Designing a minibinder against a DsbD N-terminal domain protein

The target is the thiol:disulfide interchange protein DsbD N-terminal domain-containing protein from Solimonas.

Target sequence: MSLIRLTGAALLVVSTAAAANTHLFDGPASANDLLTAAQAFSMLPVERHGQSLHLSWSIAPGYYLYRQRIKVETLAPSAAGVEAIRLPDGIAHHDDHFGDVEIYRNDLEADVPLSATPSAPLRVRVTYQGCADAGVCYPPQTVVQTIAP

Starting binder: GLSPEEMEELIEKLNEKAPGGPIIISPDFKKNEKALKLVLRYYYKNYPKEFEEELKKFLKKKQ

All structures and binding effects described here come from computation, and none has been measured.

The first mutant combines N15E and I23F, and predicted binding is improved. In a binder loop, I23 lay against the target's V136 and Y138. The larger F23 reaches H97, C137, Y138 and P139 on the target and takes over the backbone hydrogen bond to C137 from its neighbor I24. Binder P22 also settles onto target L34, V136 and Y138, although binder S26 loses its backbone bond to target G135. Position 15 makes no lasting contact either way, so the ring's broader coverage is the likelier cause. This mutant becomes the reference.

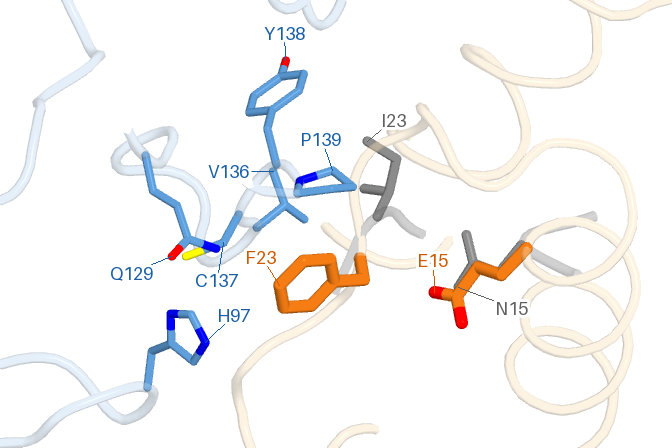
I23F and N15E, with old side chains in gray, new ones in orange, and target residues including H97, C137, Y138 and P139 in blue. These views use one predicted model apiece and draw its polar contacts as dashes; some don't hold up in repeat predictions, and the text doesn't count them.

With I24F and I25E, predicted affinity decreases. Binder I25 rested against the target's D95, H97, G135 and C137. Glutamate keeps most of this but loses H97 and brings a negative charge close to D95. That repulsion probably outweighs the new contact between binder F24 and target V136. Neither swap is kept.

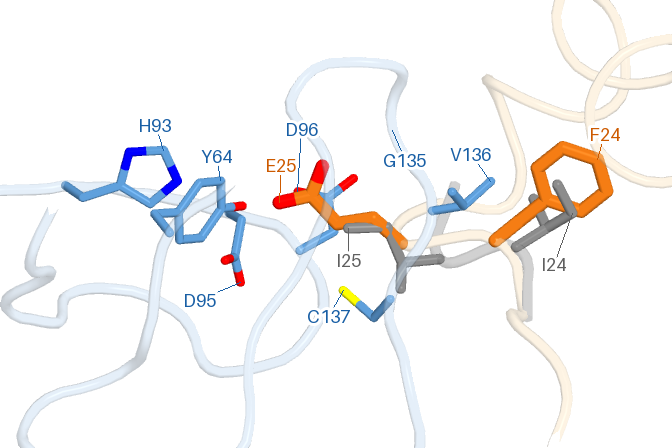
I25E and I24F, shown with target D95, D96, G135, V136 and C137.

Swapping in P27V and Y42F leaves predicted binding essentially unchanged. Binder V27 only grazes target D96, where the proline sat more snugly. In the binder's third helix, F42 covers target L34 and T36 just as tyrosine did, suggesting that the hydroxyl is dispensable. The reference stays.

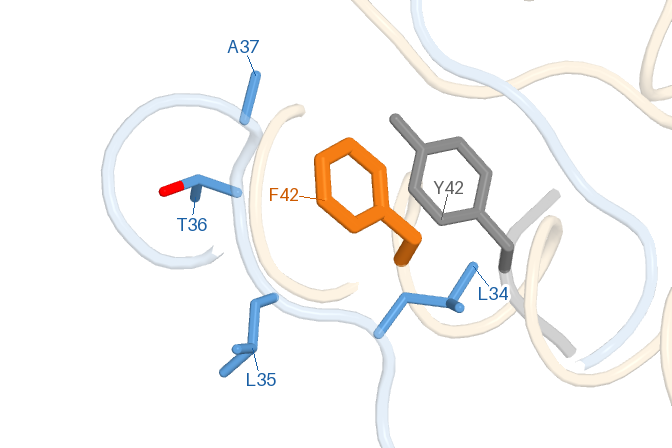
Y42F beside target L34, L35, T36 and A37.

Next come I24L and R41G, and predicted binding is reduced. Binder R41 hydrogen-bonded to the target backbone at F25, G27 and P28 and formed a salt bridge with D33. Glycine can do none of this and may also loosen the third helix. The pose shifts, and the backbone bond that binder L24 gains to target C137 apparently cannot compensate.

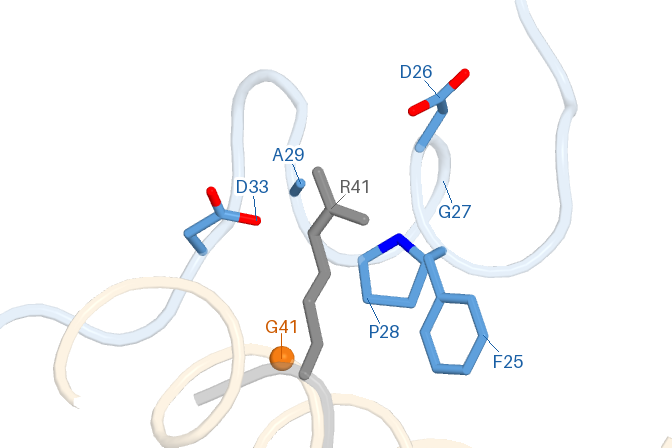
R41G with target F25, G27, P28 and D33.

Predicted affinity decreases sharply for the mutant carrying L2F and P22E. Binder F2 finds target N21, but E22 gives up the proline's contacts with target L34, V136 and Y138 and merely brushes P139. Next door, binder F23 loses target H97 and its backbone bond to C137. A flexible, charged residue is probably a poor substitute for proline beside this greasy patch.

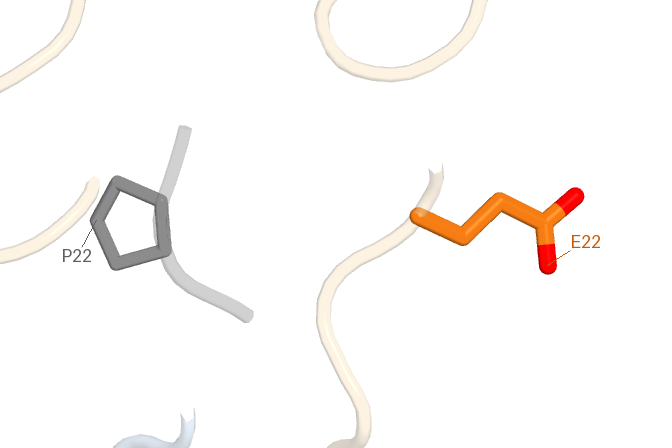
P22E, with the old binder laid onto the new pose and no target residue near enough to draw.

A35Y and L38E together greatly reduce predicted binding. Binder A35 lightly touched target A134 and V136, whereas tyrosine finds no stable partner. At binder position 38, glutamate abandons the leucine's hydrophobic contact with target L34 and lies against S30. The pose moves, and binder R41 loses all three of its bonds to the target backbone. Either the added bulk or the charge could be responsible.

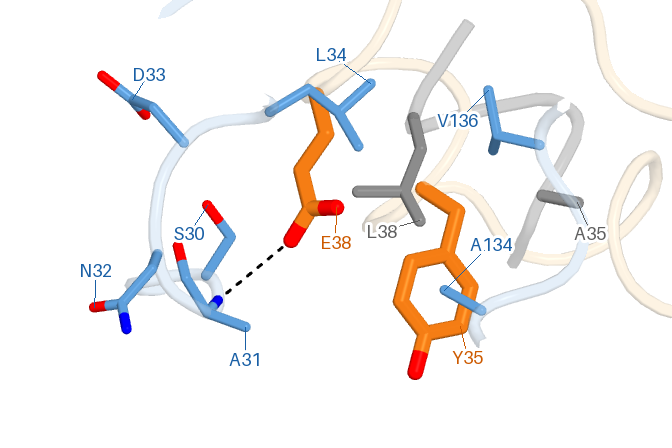
L38E and A35Y, with target S30, L34, A134 and V136.

When G20I is paired with P22V, predicted affinity decreases. Binder position 20 only skims target P139 before and after, while V22 keeps target V136 and Y138 but misses L34. In the shifted pose, binder F23 slips off target Y138 and P139. Nonpolar character alone seems insufficient here, perhaps because glycine and proline help shape the loop.

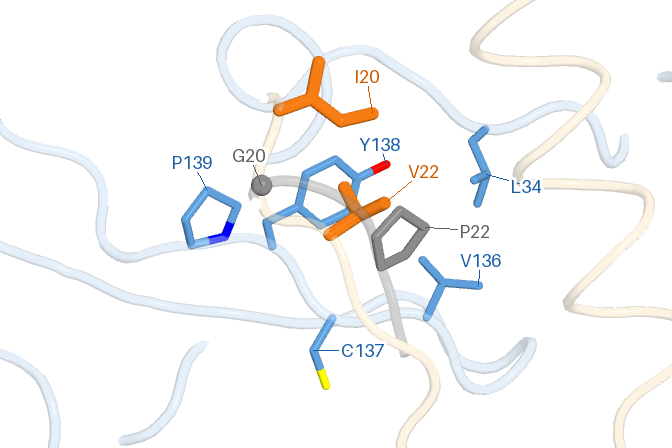
P22V and G20I near target L34, V136, Y138 and P139.

The P22W and R41M mutant shows a large decrease in predicted affinity. Despite its size, binder W22 makes only glancing contact with target C137 and P139, leaving the proline's patch. Binder M41 still leans on target F25 but cannot supply arginine's hydrogen bonds or salt bridge. The pose shifts, and both swaps may contribute.

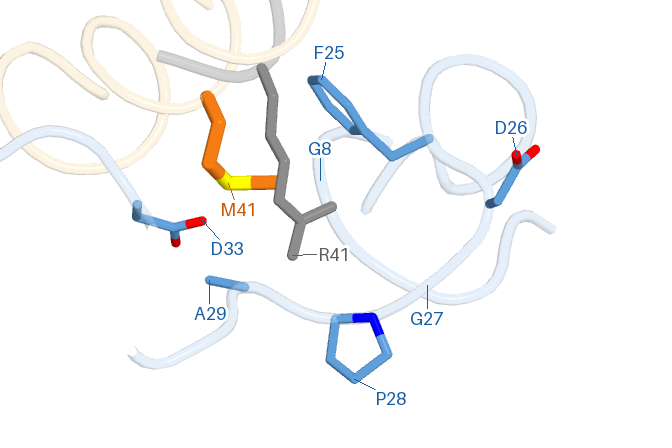
R41M with target F25, G27, P28 and D33.

With N32Y and Y42Q, predicted binding is strongly reduced. Binder N32 was in slight contact with target A134 and G135, and tyrosine loses even that. Binder Q42 still touches target L34 and hydrogen-bonds to its backbone, but lets go of T36 as the pose changes. Since phenylalanine was tolerated here, the missing ring is a plausible culprit, though N32Y cannot be excluded.

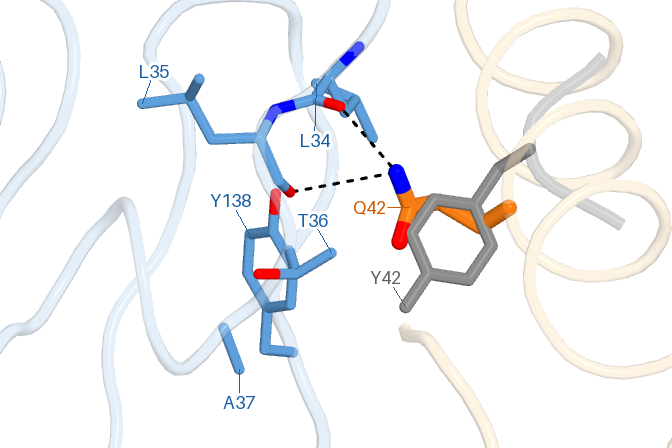
Y42Q alongside target L34, T36 and Y138.

Combining I24F with S26M increases predicted affinity. Both binder positions had been only loosely engaged. Now F24 lies on target D96 and H97 and holds the backbone bond to C137, while M26 stretches across D95, D96, H97 and G135 and bonds to the G135 backbone. In exchange, binder P22 leaves its patch, F23 returns to target V136 and Y138, and binder D28 approaches the like-charged target D96.

Large, uncharged side chains plausibly cover this acidic loop without being repelled by it. I24F did not give these contacts when paired with I25E, so the gain is best credited to the combination. Both swaps join N15E and I23F in the new reference.

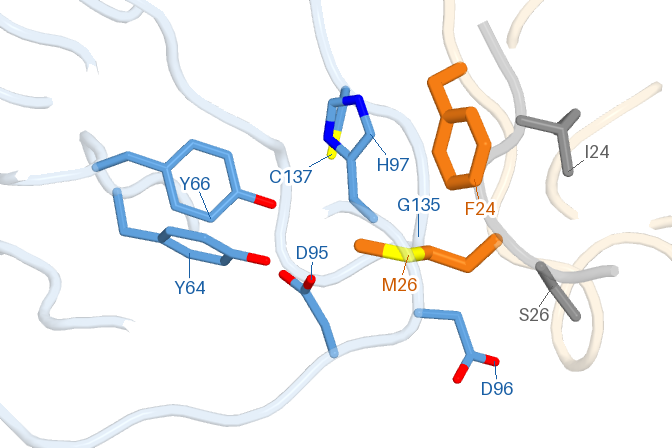
S26M and I24F with target D95, D96, H97, G135 and C137.

For F24N with K45R, predicted binding is greatly reduced. Binder N24 keeps the backbone bond to target C137 and adds a hydrogen bond to H97, but no longer covers D96. Binder R45 preserves the lysine's salt bridge with target D33 and also touches A29, so suspicion falls on the loss of the ring.

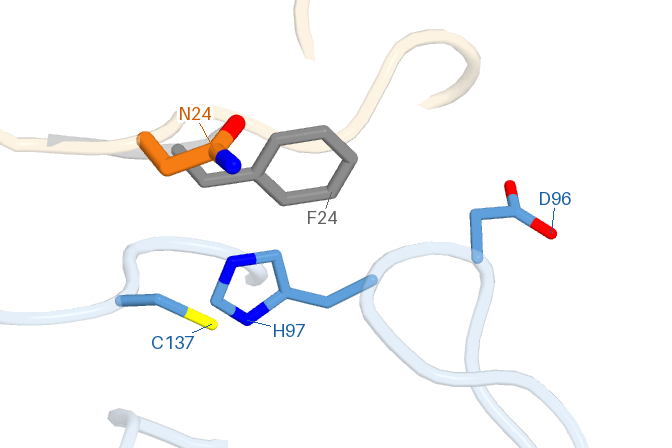
F24N beside target D96, H97 and C137.

Pairing F24N with L55M also produces a steep decrease in predicted affinity. Binder position 55 stays peripheral, brushing target N21 and F25 instead of N21 and T22, and binder N24 behaves as before. The same result with two different partners suggests that a hydrogen bond cannot replace the aromatic surface at position 24.

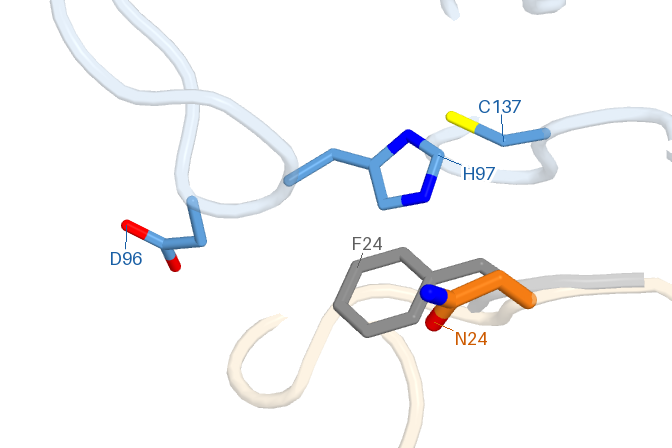
F24N, from the mutant with L55M, beside target D96, H97 and C137.

P27V and R41K give a large reduction in predicted binding. Binder V27 keeps the proline's contact with target D96. Binder K41 retains the salt bridge to target D33 and the bond to the P28 backbone, but loses both the bond to F25 and the packing against it. Binder F24 also comes off target D96 and H97. P27V was tolerated in an earlier pairing, which points to lysine: its single amino group probably cannot bridge as many partners as arginine's guanidinium.

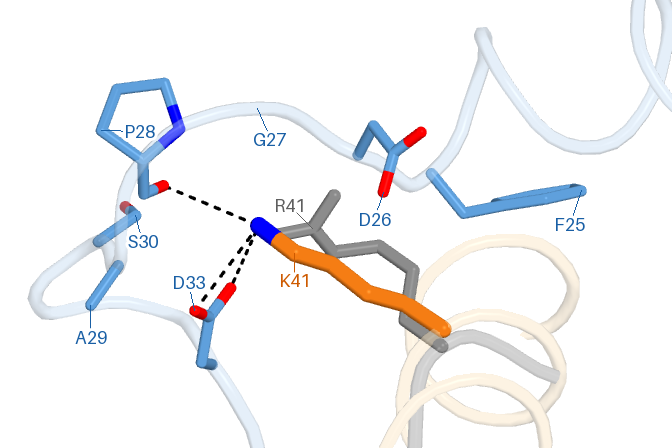
R41K with target F25, P28 and D33.

Predicted affinity decreases with F23V and L59D. Binder V23 touches the same target residues as the phenylalanine, V136 and Y138, with a smaller side chain. In the binder's last helix, D59 trades leucine's packing on target A17 and N21 for a hydrogen bond to N21. Reduced nonpolar coverage at either site could explain the result.

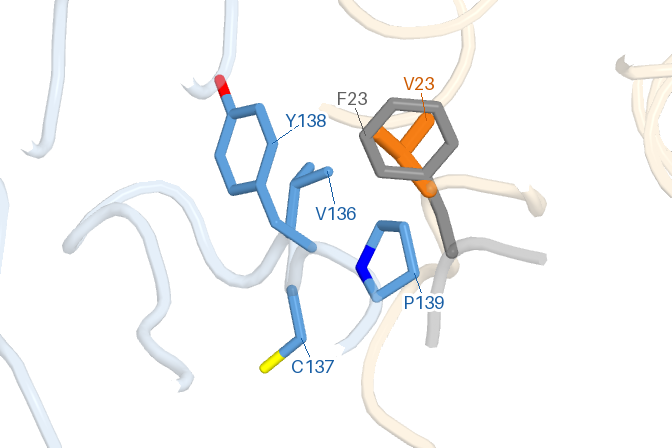
F23V near target V136, C137, Y138 and P139.

In the mutant with I25F and R41K, predicted binding is sharply reduced. The binder's I25 hardly reached target G135, while its new phenylalanine covers target D96, H97, G135 and C137. However, binder F24 loses D96 and H97, and binder K41 again releases the target's F25. Because F24 also lost these contacts in the other R41K mutant, the new ring need not be the cause.

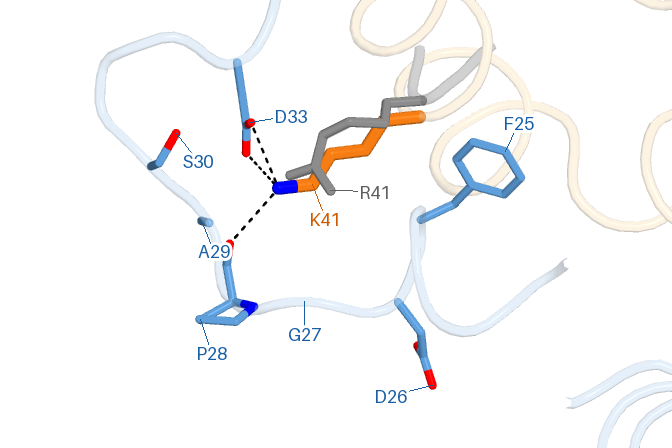
R41K, from the mutant with I25F, with target F25, P28 and D33.

G21A with L59Y decreases predicted affinity substantially. Binder position 21 remains at the fringe of target P139. Binder Y59 loses the leucine's hold on target A17 and N21, and binder Y44 parts from target T22. Leucine may fit this helix better than either aspartate or tyrosine, but these few changes do not fully explain so large an effect.

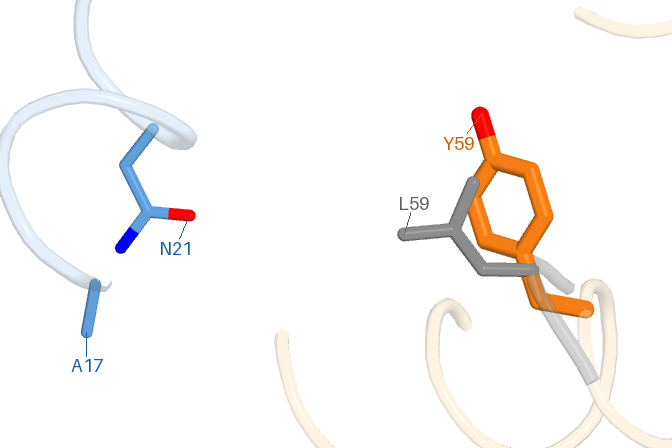
L59Y with target A17 and N21.

The best design carries N15E, I23F, I24F and S26M. Its predicted binding is greatly improved over the start, and its interface is modelled with confidence.

Final binder: GLSPEEMEELIEKLEEKAPGGPFFIMPDFKKNEKALKLVLRYYYKNYPKEFEEELKKFLKKKQ

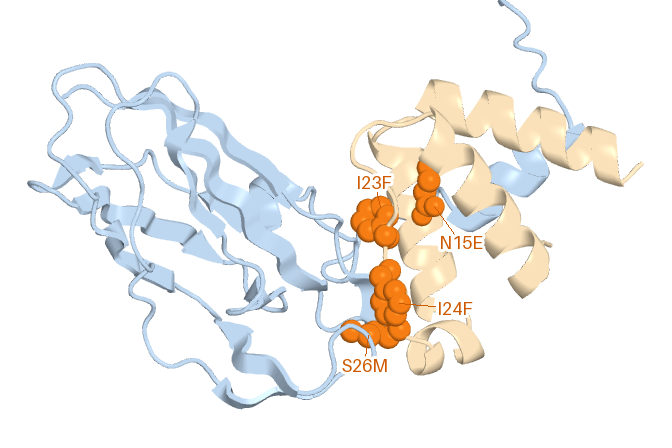
The final complex, with the target in pale blue, the binder in pale orange and the changed side chains as orange spheres.

The predictions favor a binder that grips two regions of this target, though every swap was paired and individual roles remain inferences. At the first region, binder positions 23, 24 and 26 do best with large nonpolar side chains. F23 covers target V136 and Y138, while F24 and M26 cover the D95 to H97 loop and make backbone bonds to C137 and G135. Acid at binder position 25 and a small polar residue at 24 are disfavored. Binder G20, G21 and P22 are best left alone, perhaps for the shape they give the loop.

At the second region, the predictions favor arginine at binder position 41, tying together the target's D33 and its backbone at F25 and P28, with binder K45 also pairing with D33. Leucine at binder position 38 and an aromatic ring at 42 suit target L34, and leucine at 59 suits target A17 and N21. Binder L40, Y44 and F51 surround target F25 but were never varied. The changes to avoid are trading nonpolar coverage for a charge or a lone hydrogen bond, putting tyrosine at binder positions 32, 35 or 59, and replacing R41, even with lysine.